# Reading a nanobody interface on a MerR family regulator

How can one binder satisfy a surface that is both charged and greasy? This site on a MerR family transcriptional regulator from Bacillota places arginine and lysine beside exposed leucine and phenylalanine, among small polar residues. A nanobody must cover the nonpolar parts without stranding polar groups. All structures and binding effects here are inferred by computation, not observed.

Target sequence: MTQYTSGQFAKLANATLRTIRYYDKEGLLKPSFVASNGFRFYNDNDLIKLQQILLFKYLGFSLAEIKSMNLNDVDPLTLSNALFVQKKMVEEKIG

Starting nanobody: QVQLVESGGGLVQAGGSLRLSCAASGFTFSIAQVAWYRQAPGKEREWVAAIEPVDDDTRYADSVKGRFTISRDNAKNTVYLQMNSLKPEDTAVYYCNVLSSDNPYSSKEYWGQGTQVTVSA

Folding the sequences together gives this model.
């Protein structure tokens, strides 16, 4: 199973490390594994969740609204539907 | 080349204090997770403390909580371990440990050479 450090995770998602730490502290997106020495790791499923959160935030949703969207479990169909909604919302903002 | 250089160890009486430093180079320190470990003679290396980059969130082993404080200074690429109320049981070689985040597909673990802390009764 692929594990990313918090720093690697931020890079892969094109997010700041400060944002990653904030989402952990707020309970929005927690690391999938914390080692006995306290090092925090994220996996590929977490990366999908983070990108969804960031996109909805870019579209203007509050963190409370994003939390209510039930983004806790993601499969390909769920991701596709979420991306479709994101695309539609971006088009309305431009329009 | 990654380098981790511990310093600040020495001989101190029980109840005393020491401040250890770990000077880092050769990787992006500001996004790296850093921990302190120690190893007493004849024992396995044990974790002591860890600090997150950015928000300075800290964690400690139960045996040192309330006595030790980990901190970092990104401007100096240095992590510190302030050790107060030292006990003979704290006698060990102390190592800093870094998990580099520079490569998004592979993390590398690095260890310093260690600094000796000896606490006399």
């Amino acid at each position: 199973m692929t594990q990313y450090t918090s720093g690697q995770f931020a890079k892969l998602a094109n997010a700041t490390l400060r944002t990653i730490r904030y989402y952990d502290k707020e309970g929005l997106l927690k690391p999938s594994f914390v080692a006995s020495n306290g090092f925090r790791f994220y996996n590929d499923n977490d990366l999908i969740k983070l990108q969804q959160i960031l996109l909805f935030k870019y579209l203007g949703f509050s963190l409370a609204e994003i939390k209510s969207m039930n983004l806790n479990d993601v499969d390909p169909l769920t991701l596709s539907n979420a991306l479709f909604v994101q695309k539609k919302m971006v088009e309305e903002k431009i329009g | 080349q990654v380098q981790l250089v511990e310093s600040g160890g020495g001989l101190v009486q029980a109840g005393g204090s020491l401040r250890l430093s770990c000077a880092a180079s050769g990787f992006t320190f500001s996004i790296a997770q850093v921990a302190w470990y120690r190893q007493a003679p004849g024992k396995e290396r044990e974790w002591v403390a860890a600090i997150e980059p950015v928000d300075d969130d800290t964690r400690y082993a139960d045996s040192v909580k309330g006595r030790f404080t980990i901190s970092r200074d990104n401007a100096k690429n240095t992590v510190y371990l302030q050790m107060n109320s030292l006990k003979p049981e704290d006698t060990a070689v102390y190592y800093c440990n870094v998990l580099s985040s520079d490569n998004p597909y592979s993390s590398k673990e690095y260890w310093g050479q260690g600094t000796q802390v000896t606490v006399s009764a």

Numbering runs sequentially along each chain, not by an antibody scheme. Every mutation is in the nanobody, and each mutant is made from and compared with the incumbent, the best design so far.

## 1. What does E52T do in CDR2?

E52T is predicted to diminish binding. The glutamate packs against the target's R21 and R40 and forms salt bridges with them, whereas the mutant cannot be placed with confidence. Threonine probably lacks the reach and charge to stand in.

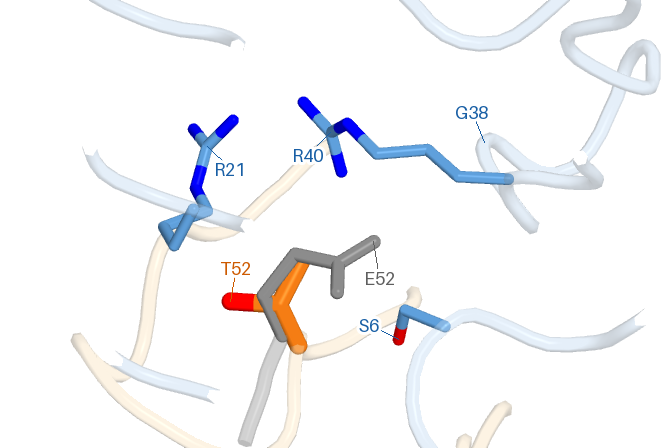
E52T beside target S6, R21, G38 and R40, with the old side chain gray, the new one orange and target residues blue. Each close-up shows one of several predicted models, with close polar atoms joined by dashes; some don't hold up in repeat predictions, and the text doesn't count them.

## 2. How do Q33A and P104Y fare together?

The pair is predicted to bind more weakly. In CDR1, alanine still touches the target's F39 but loses glutamine's hydrogen bond to the R40 backbone. In CDR3, tyrosine adds target K11 to the proline's contact with L12. Binder D55 also loses its salt bridge to target K25. Either mutation could be responsible.

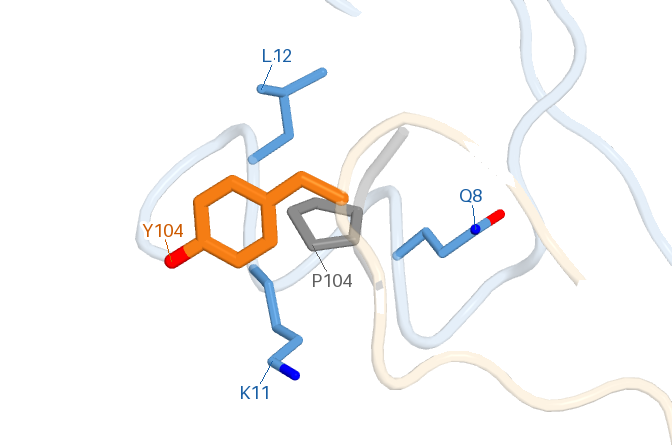
P104Y with target Q8, K11 and L12.

## 3. What about R59N with P104V?

This mutant is a better predicted binder and becomes the incumbent. In CDR2, N59 only grazes the target's G38, where arginine rested. V104 packs against target K11 and L12, and its backbone hydrogen-bonds to Q8 as binder S106 gives up such a bond. Unlike proline, valine has a backbone NH to donate, and losing arginine may ease repulsion from a basic surface. The credit cannot be divided.

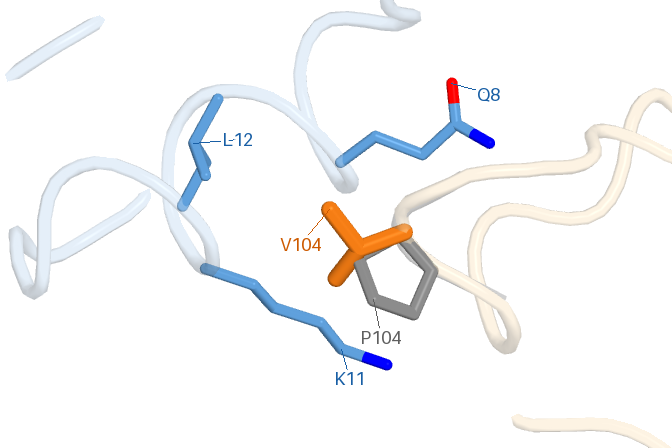
P104V with target Q8, K11 and L12.

## 4. What follows from D102K and V104I?

Together they are predicted to diminish binding sharply. No reliable pose remains to show D102's backbone bond to the target's K11 or V104's packing on K11 and L12. A new lysine might repel K11, or isoleucine might crowd it.

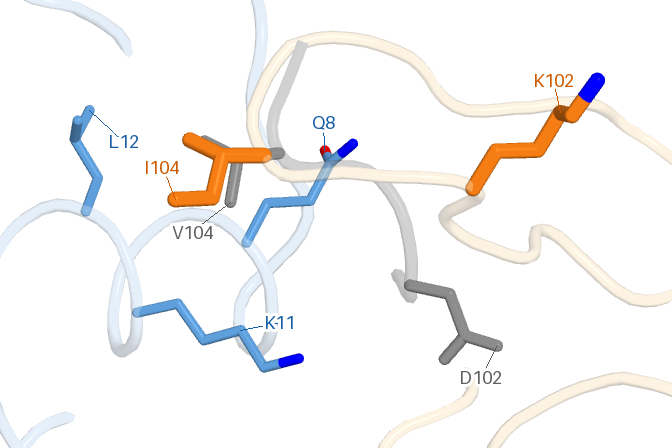
V104I and D102K with target Q8, K11 and L12.

## 5. How does S101N change CDR3?

S101N is predicted to be harmful. Asparagine keeps serine's hydrogen bond to the target's T5 but loses the packing on G7, and binder residues 101 and 102 both lose backbone bonds to target K11. The larger side chain may displace the loop.

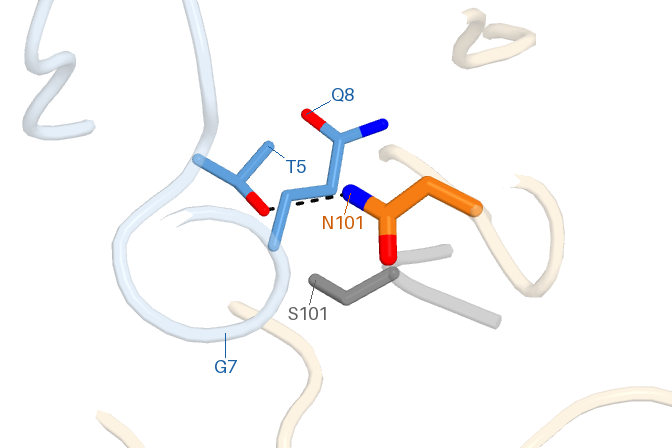
S101N with target T5, G7 and Q8.

## 6. What happens with Q33I and E52Q?

This mutant is predicted to bind far more weakly, and its pose is uncertain. Isoleucine cannot make Q33's hydrogen bond to the target's R40 backbone, and glutamine cannot make E52's salt bridges to R21 and R40. Either loss could matter.

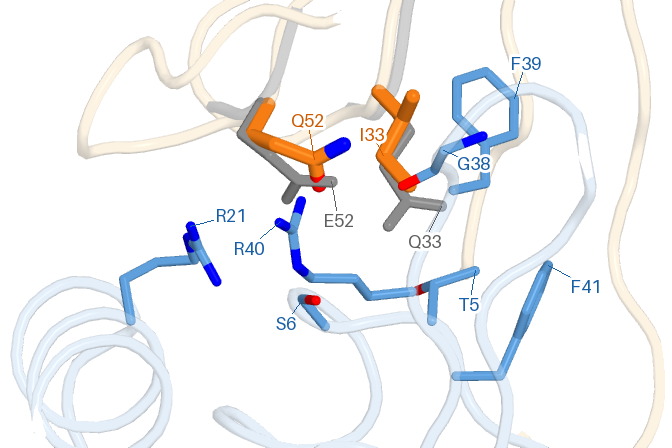
E52Q and Q33I, laid onto the earlier design's pose, with target T5, S6, R21, G38, F39, R40 and F41.

## 7. And Q33K with N59R?

The result is a much poorer predicted binder, with no trustworthy pose. Lysine replaces the glutamine that holds the target's F39 and R40, and arginine returns near G38. Added positive charge plausibly suits this basic site badly, though the starting design does dock with R59.

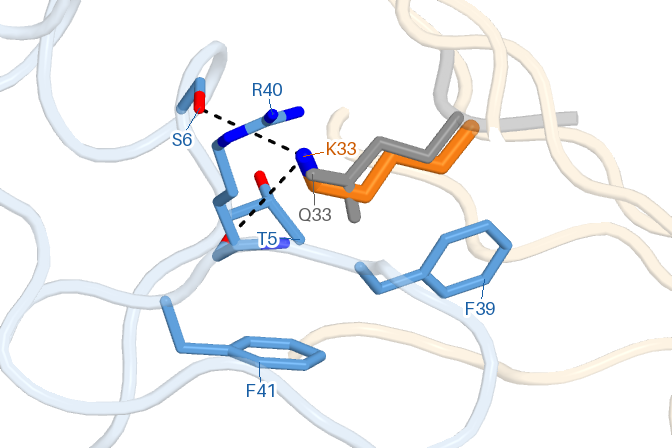
Q33K with target T5, S6, F39, R40 and F41.

## 8. What does A35D bring to CDR1?

A35D is predicted to diminish binding. Aspartate keeps alanine's contact with the target's F39 and adds a hydrogen bond to N37, while binder V104 loses its backbone bond to target Q8. The new bond may not repay the cost of stripping water from a carboxylate beside an aromatic ring.

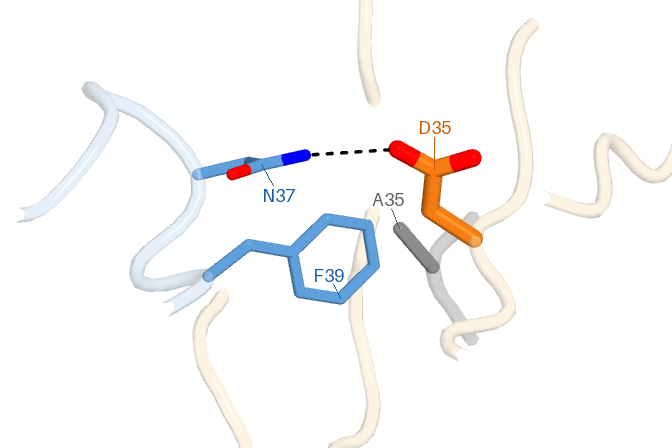
A35D with target N37 and F39.

## 9. Does D57E make a difference in CDR2?

D57E is predicted to be harmless, but no better, so the incumbent stays. Both acids form salt bridges with the target's R21 and R40. These flexible arginines can presumably accommodate the extra length.

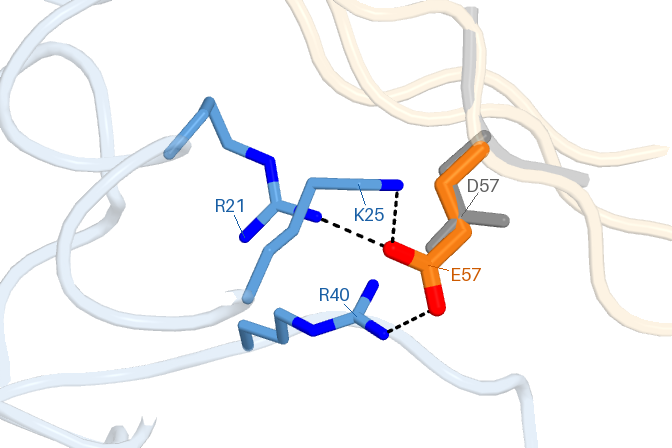
D57E with target R21, K25 and R40.

## 10. What is the effect of S101Y?

S101Y is predicted to be very harmful. Tyrosine still packs on the target's G7 and Q8 but trades the hydrogen bond to T5 for one to the G7 backbone. Binder residues 101 and 102 again lose their backbone bonds to target K11, suggesting too little room for a ring.

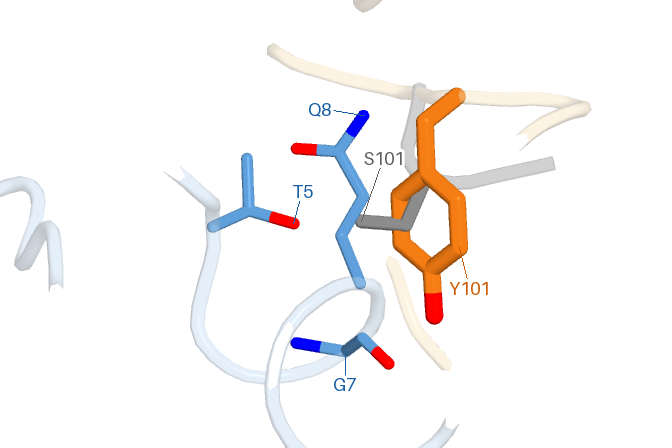
S101Y with target T5, G7 and Q8.

## 11. How do I31L and L99M compare?

Predicted binding is about unchanged, and neither mutation is kept. In CDR1, leucine adds the target's K11 to isoleucine's contact with L17. In CDR3, methionine only brushes target T5, where L99 packs against T5, F39 and F41. A gain may offset a loss, or both may be minor.

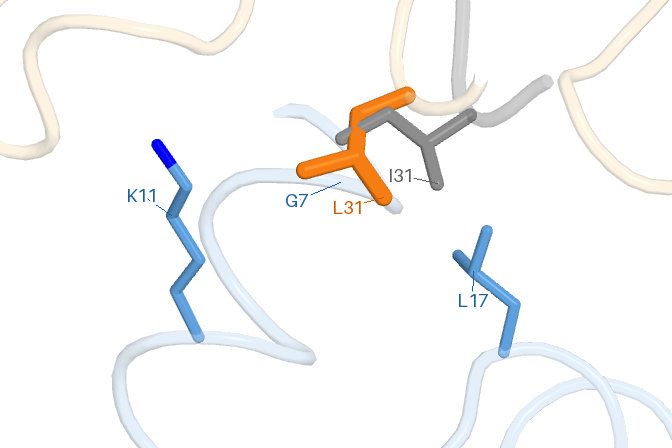
I31L with target G7, K11 and L17.

## 12. What does I51F do in CDR2?

I51F is predicted to boost binding and is carried forward. Isoleucine has no lasting target contact and phenylalanine hardly reaches the target's F39, so direct contact does not explain it. The ring may reposition nearby loops: binder I31 gains target G7 and K11, and binder V54 gains target S6. Some contacts lapse, including binder D57's salt bridge to target R21 and binder S101's backbone bond to target K11.

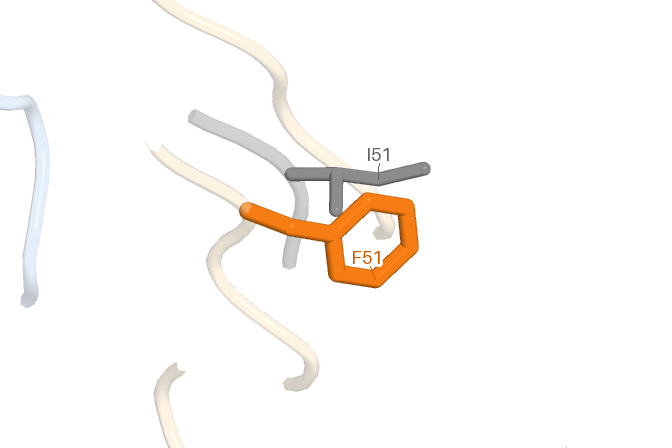
I51F, with no target residue close enough to draw.

## 13. What comes of D57V and V104A?

The mutant is predicted to bind much more weakly. V57 gives up aspartate's salt bridge and packing with the target's R40, while A104 keeps L12 but no longer reaches K11. Charge pairing and nonpolar coverage shrink together, so their costs cannot be separated.

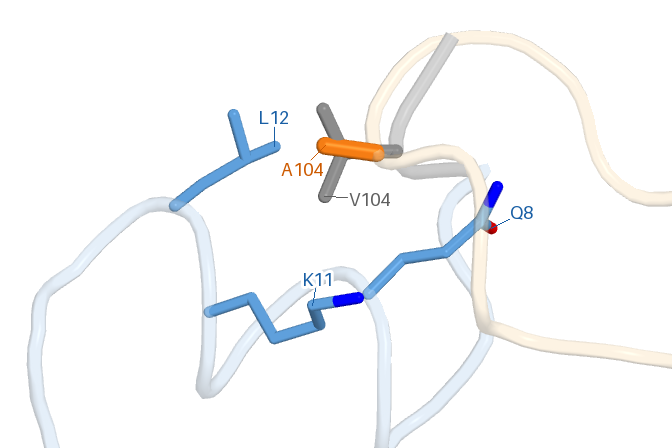
V104A with target Q8, K11 and L12.

## 14. How about V34M with S107Q?

This pair is predicted to bind more tightly and becomes the incumbent. CDR1 position 34 stays at the fringe of the target's F39. In CDR3, S107 only skims target T5 and Q8, whereas glutamine packs on T5 and hydrogen-bonds to Q8 and the Q3 backbone. Binder S106 also regains its backbone bond to target Q8. Glutamine's reach is the likelier explanation, but V34M may contribute.

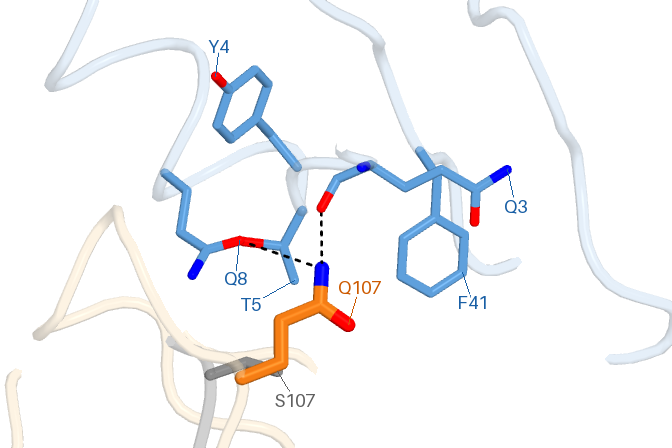
S107Q with target Q3, Y4, T5, Q8 and F41.

## 15. Where does F51P lead?

F51P gives a poorer predicted binder. Position 51 loses its faint contact with the target's F39, binder I31 leaves target G7, and binder A50 leaves target N37 and F39. Gains elsewhere, including a salt bridge from binder E52 to target R40, do not compensate. Proline may distort the strand or remove supporting bulk.

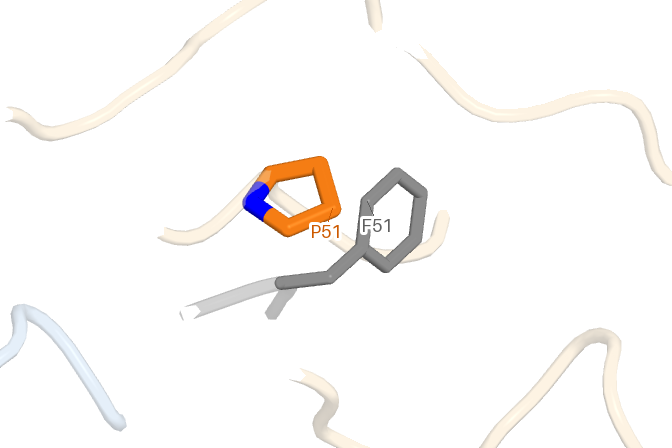
F51P, with no target residue close enough to draw.

## 16. What changes with D55N and D57E?

These CDR2 mutations are predicted to be about neutral together and are not kept. N55 loses aspartate's salt bridge to the target's R40 and its packing on R21, while E57 keeps its own bridge to R40. The charge at 55 seems dispensable when nearby acids remain.

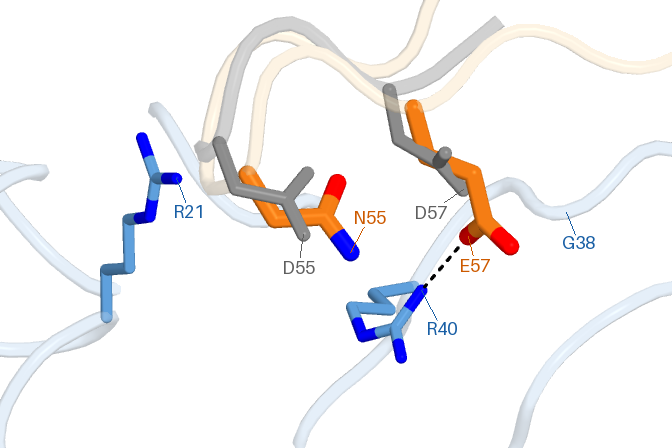
D55N and D57E with target R21, G38 and R40.

## 17. What does S101Q do?

S101Q is predicted to diminish binding. Glutamine rests on the target's T5 but loses serine's hydrogen bond to it and the packing on G7 and Q8. Binder D102 swaps its backbone bond to target K11 for a salt bridge. As with asparagine and tyrosine, size is the likely problem.

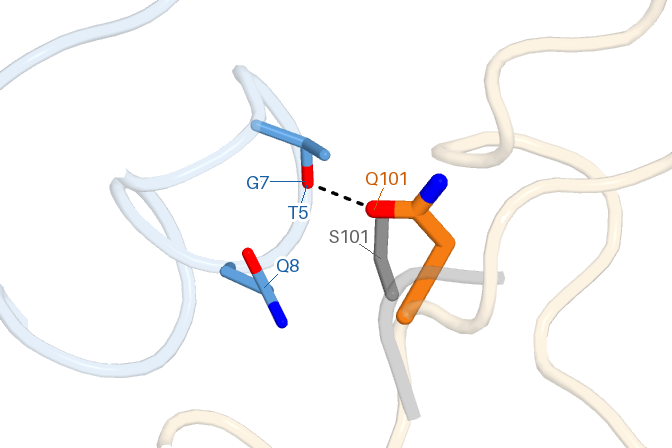
S101Q with target T5, G7 and Q8.

## 18. How does N59L fare?

N59L is predicted to be harmful. In this incumbent, N59 packs on the target's N37 and hydrogen-bonds to its backbone. Leucine is similar in size and keeps only the packing, which suggests that the polar amide matters.

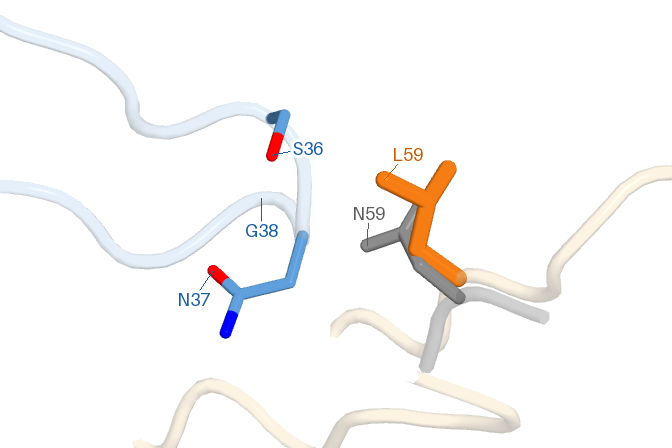
N59L with target S36, N37 and G38.

## 19. What do Q33I and N59R do together?

They yield a far poorer predicted binder, with no dependable pose. The mutations replace the amides that hydrogen-bond to the target's backbone, Q33 at R40 and N59 at N37. Losing these anchors is a plausible cause, though neither mutation is isolated.

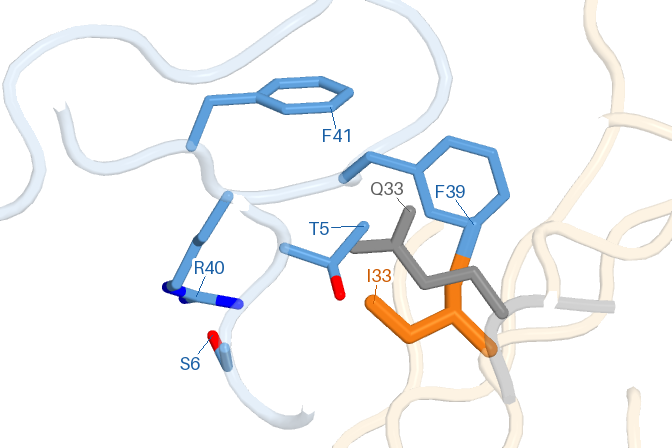
Q33I with target T5, S6, F39, R40 and F41.

## What does this target want?

The best design is mutant 14, which carries V34M, I51F, R59N, P104V and S107Q. It is predicted to bind far more tightly than the start, with a confidently modelled interface.

Final nanobody: QVQLVESGGGLVQAGGSLRLSCAASGFTFSIAQMAWYRQAPGKEREWVAAFEPVDDDTNYADSVKGRFTISRDNAKNTVYLQMNSLKPEDTAVYYCNVLSSDNVYSQKEYWGQGTQVTVSA

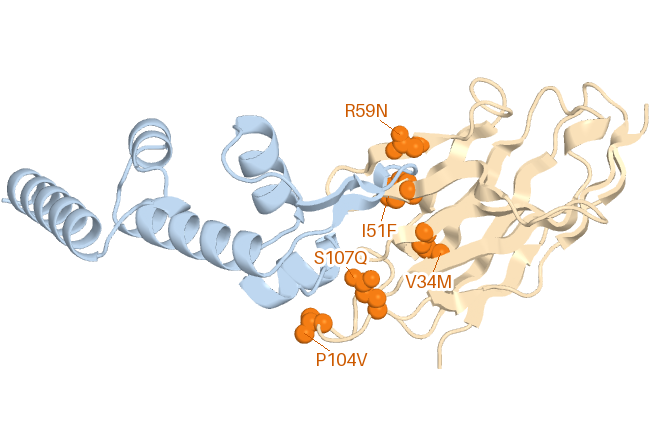
The final complex, with the target pale blue, the binder pale orange and side chains that differ from the start as orange spheres.

The predictions favor acids in CDR2 facing the target's R21 and R40: glutamate at 52, which ends up hydrogen-bonding to target S6 and the R40 backbone, and apparently either acid at 57. Position 55 looks more forgiving.

They also favor amides that reach the target's backbone: binder Q33 to R40, N59 to N37 and Q107 to Q3. Of these, only N59 is tested alone. Small S101 fits best against target T5, G7 and Q8, while the neighboring CDR3 backbone bonds to Q8 and K11.

Nonpolar side chains cover the rest, with binder I31, P53 and V54 on target L17, V104 on target K11 and L12, and L99 on target T5 and F41. Phenylalanine is preferred at binder position 51, probably as support from behind.

The predictions argue against enlarging binder residue 101 and against T52, D35, P51 or L59. Less directly, they warn against replacing Q33 or adding positive charge opposite this already basic surface.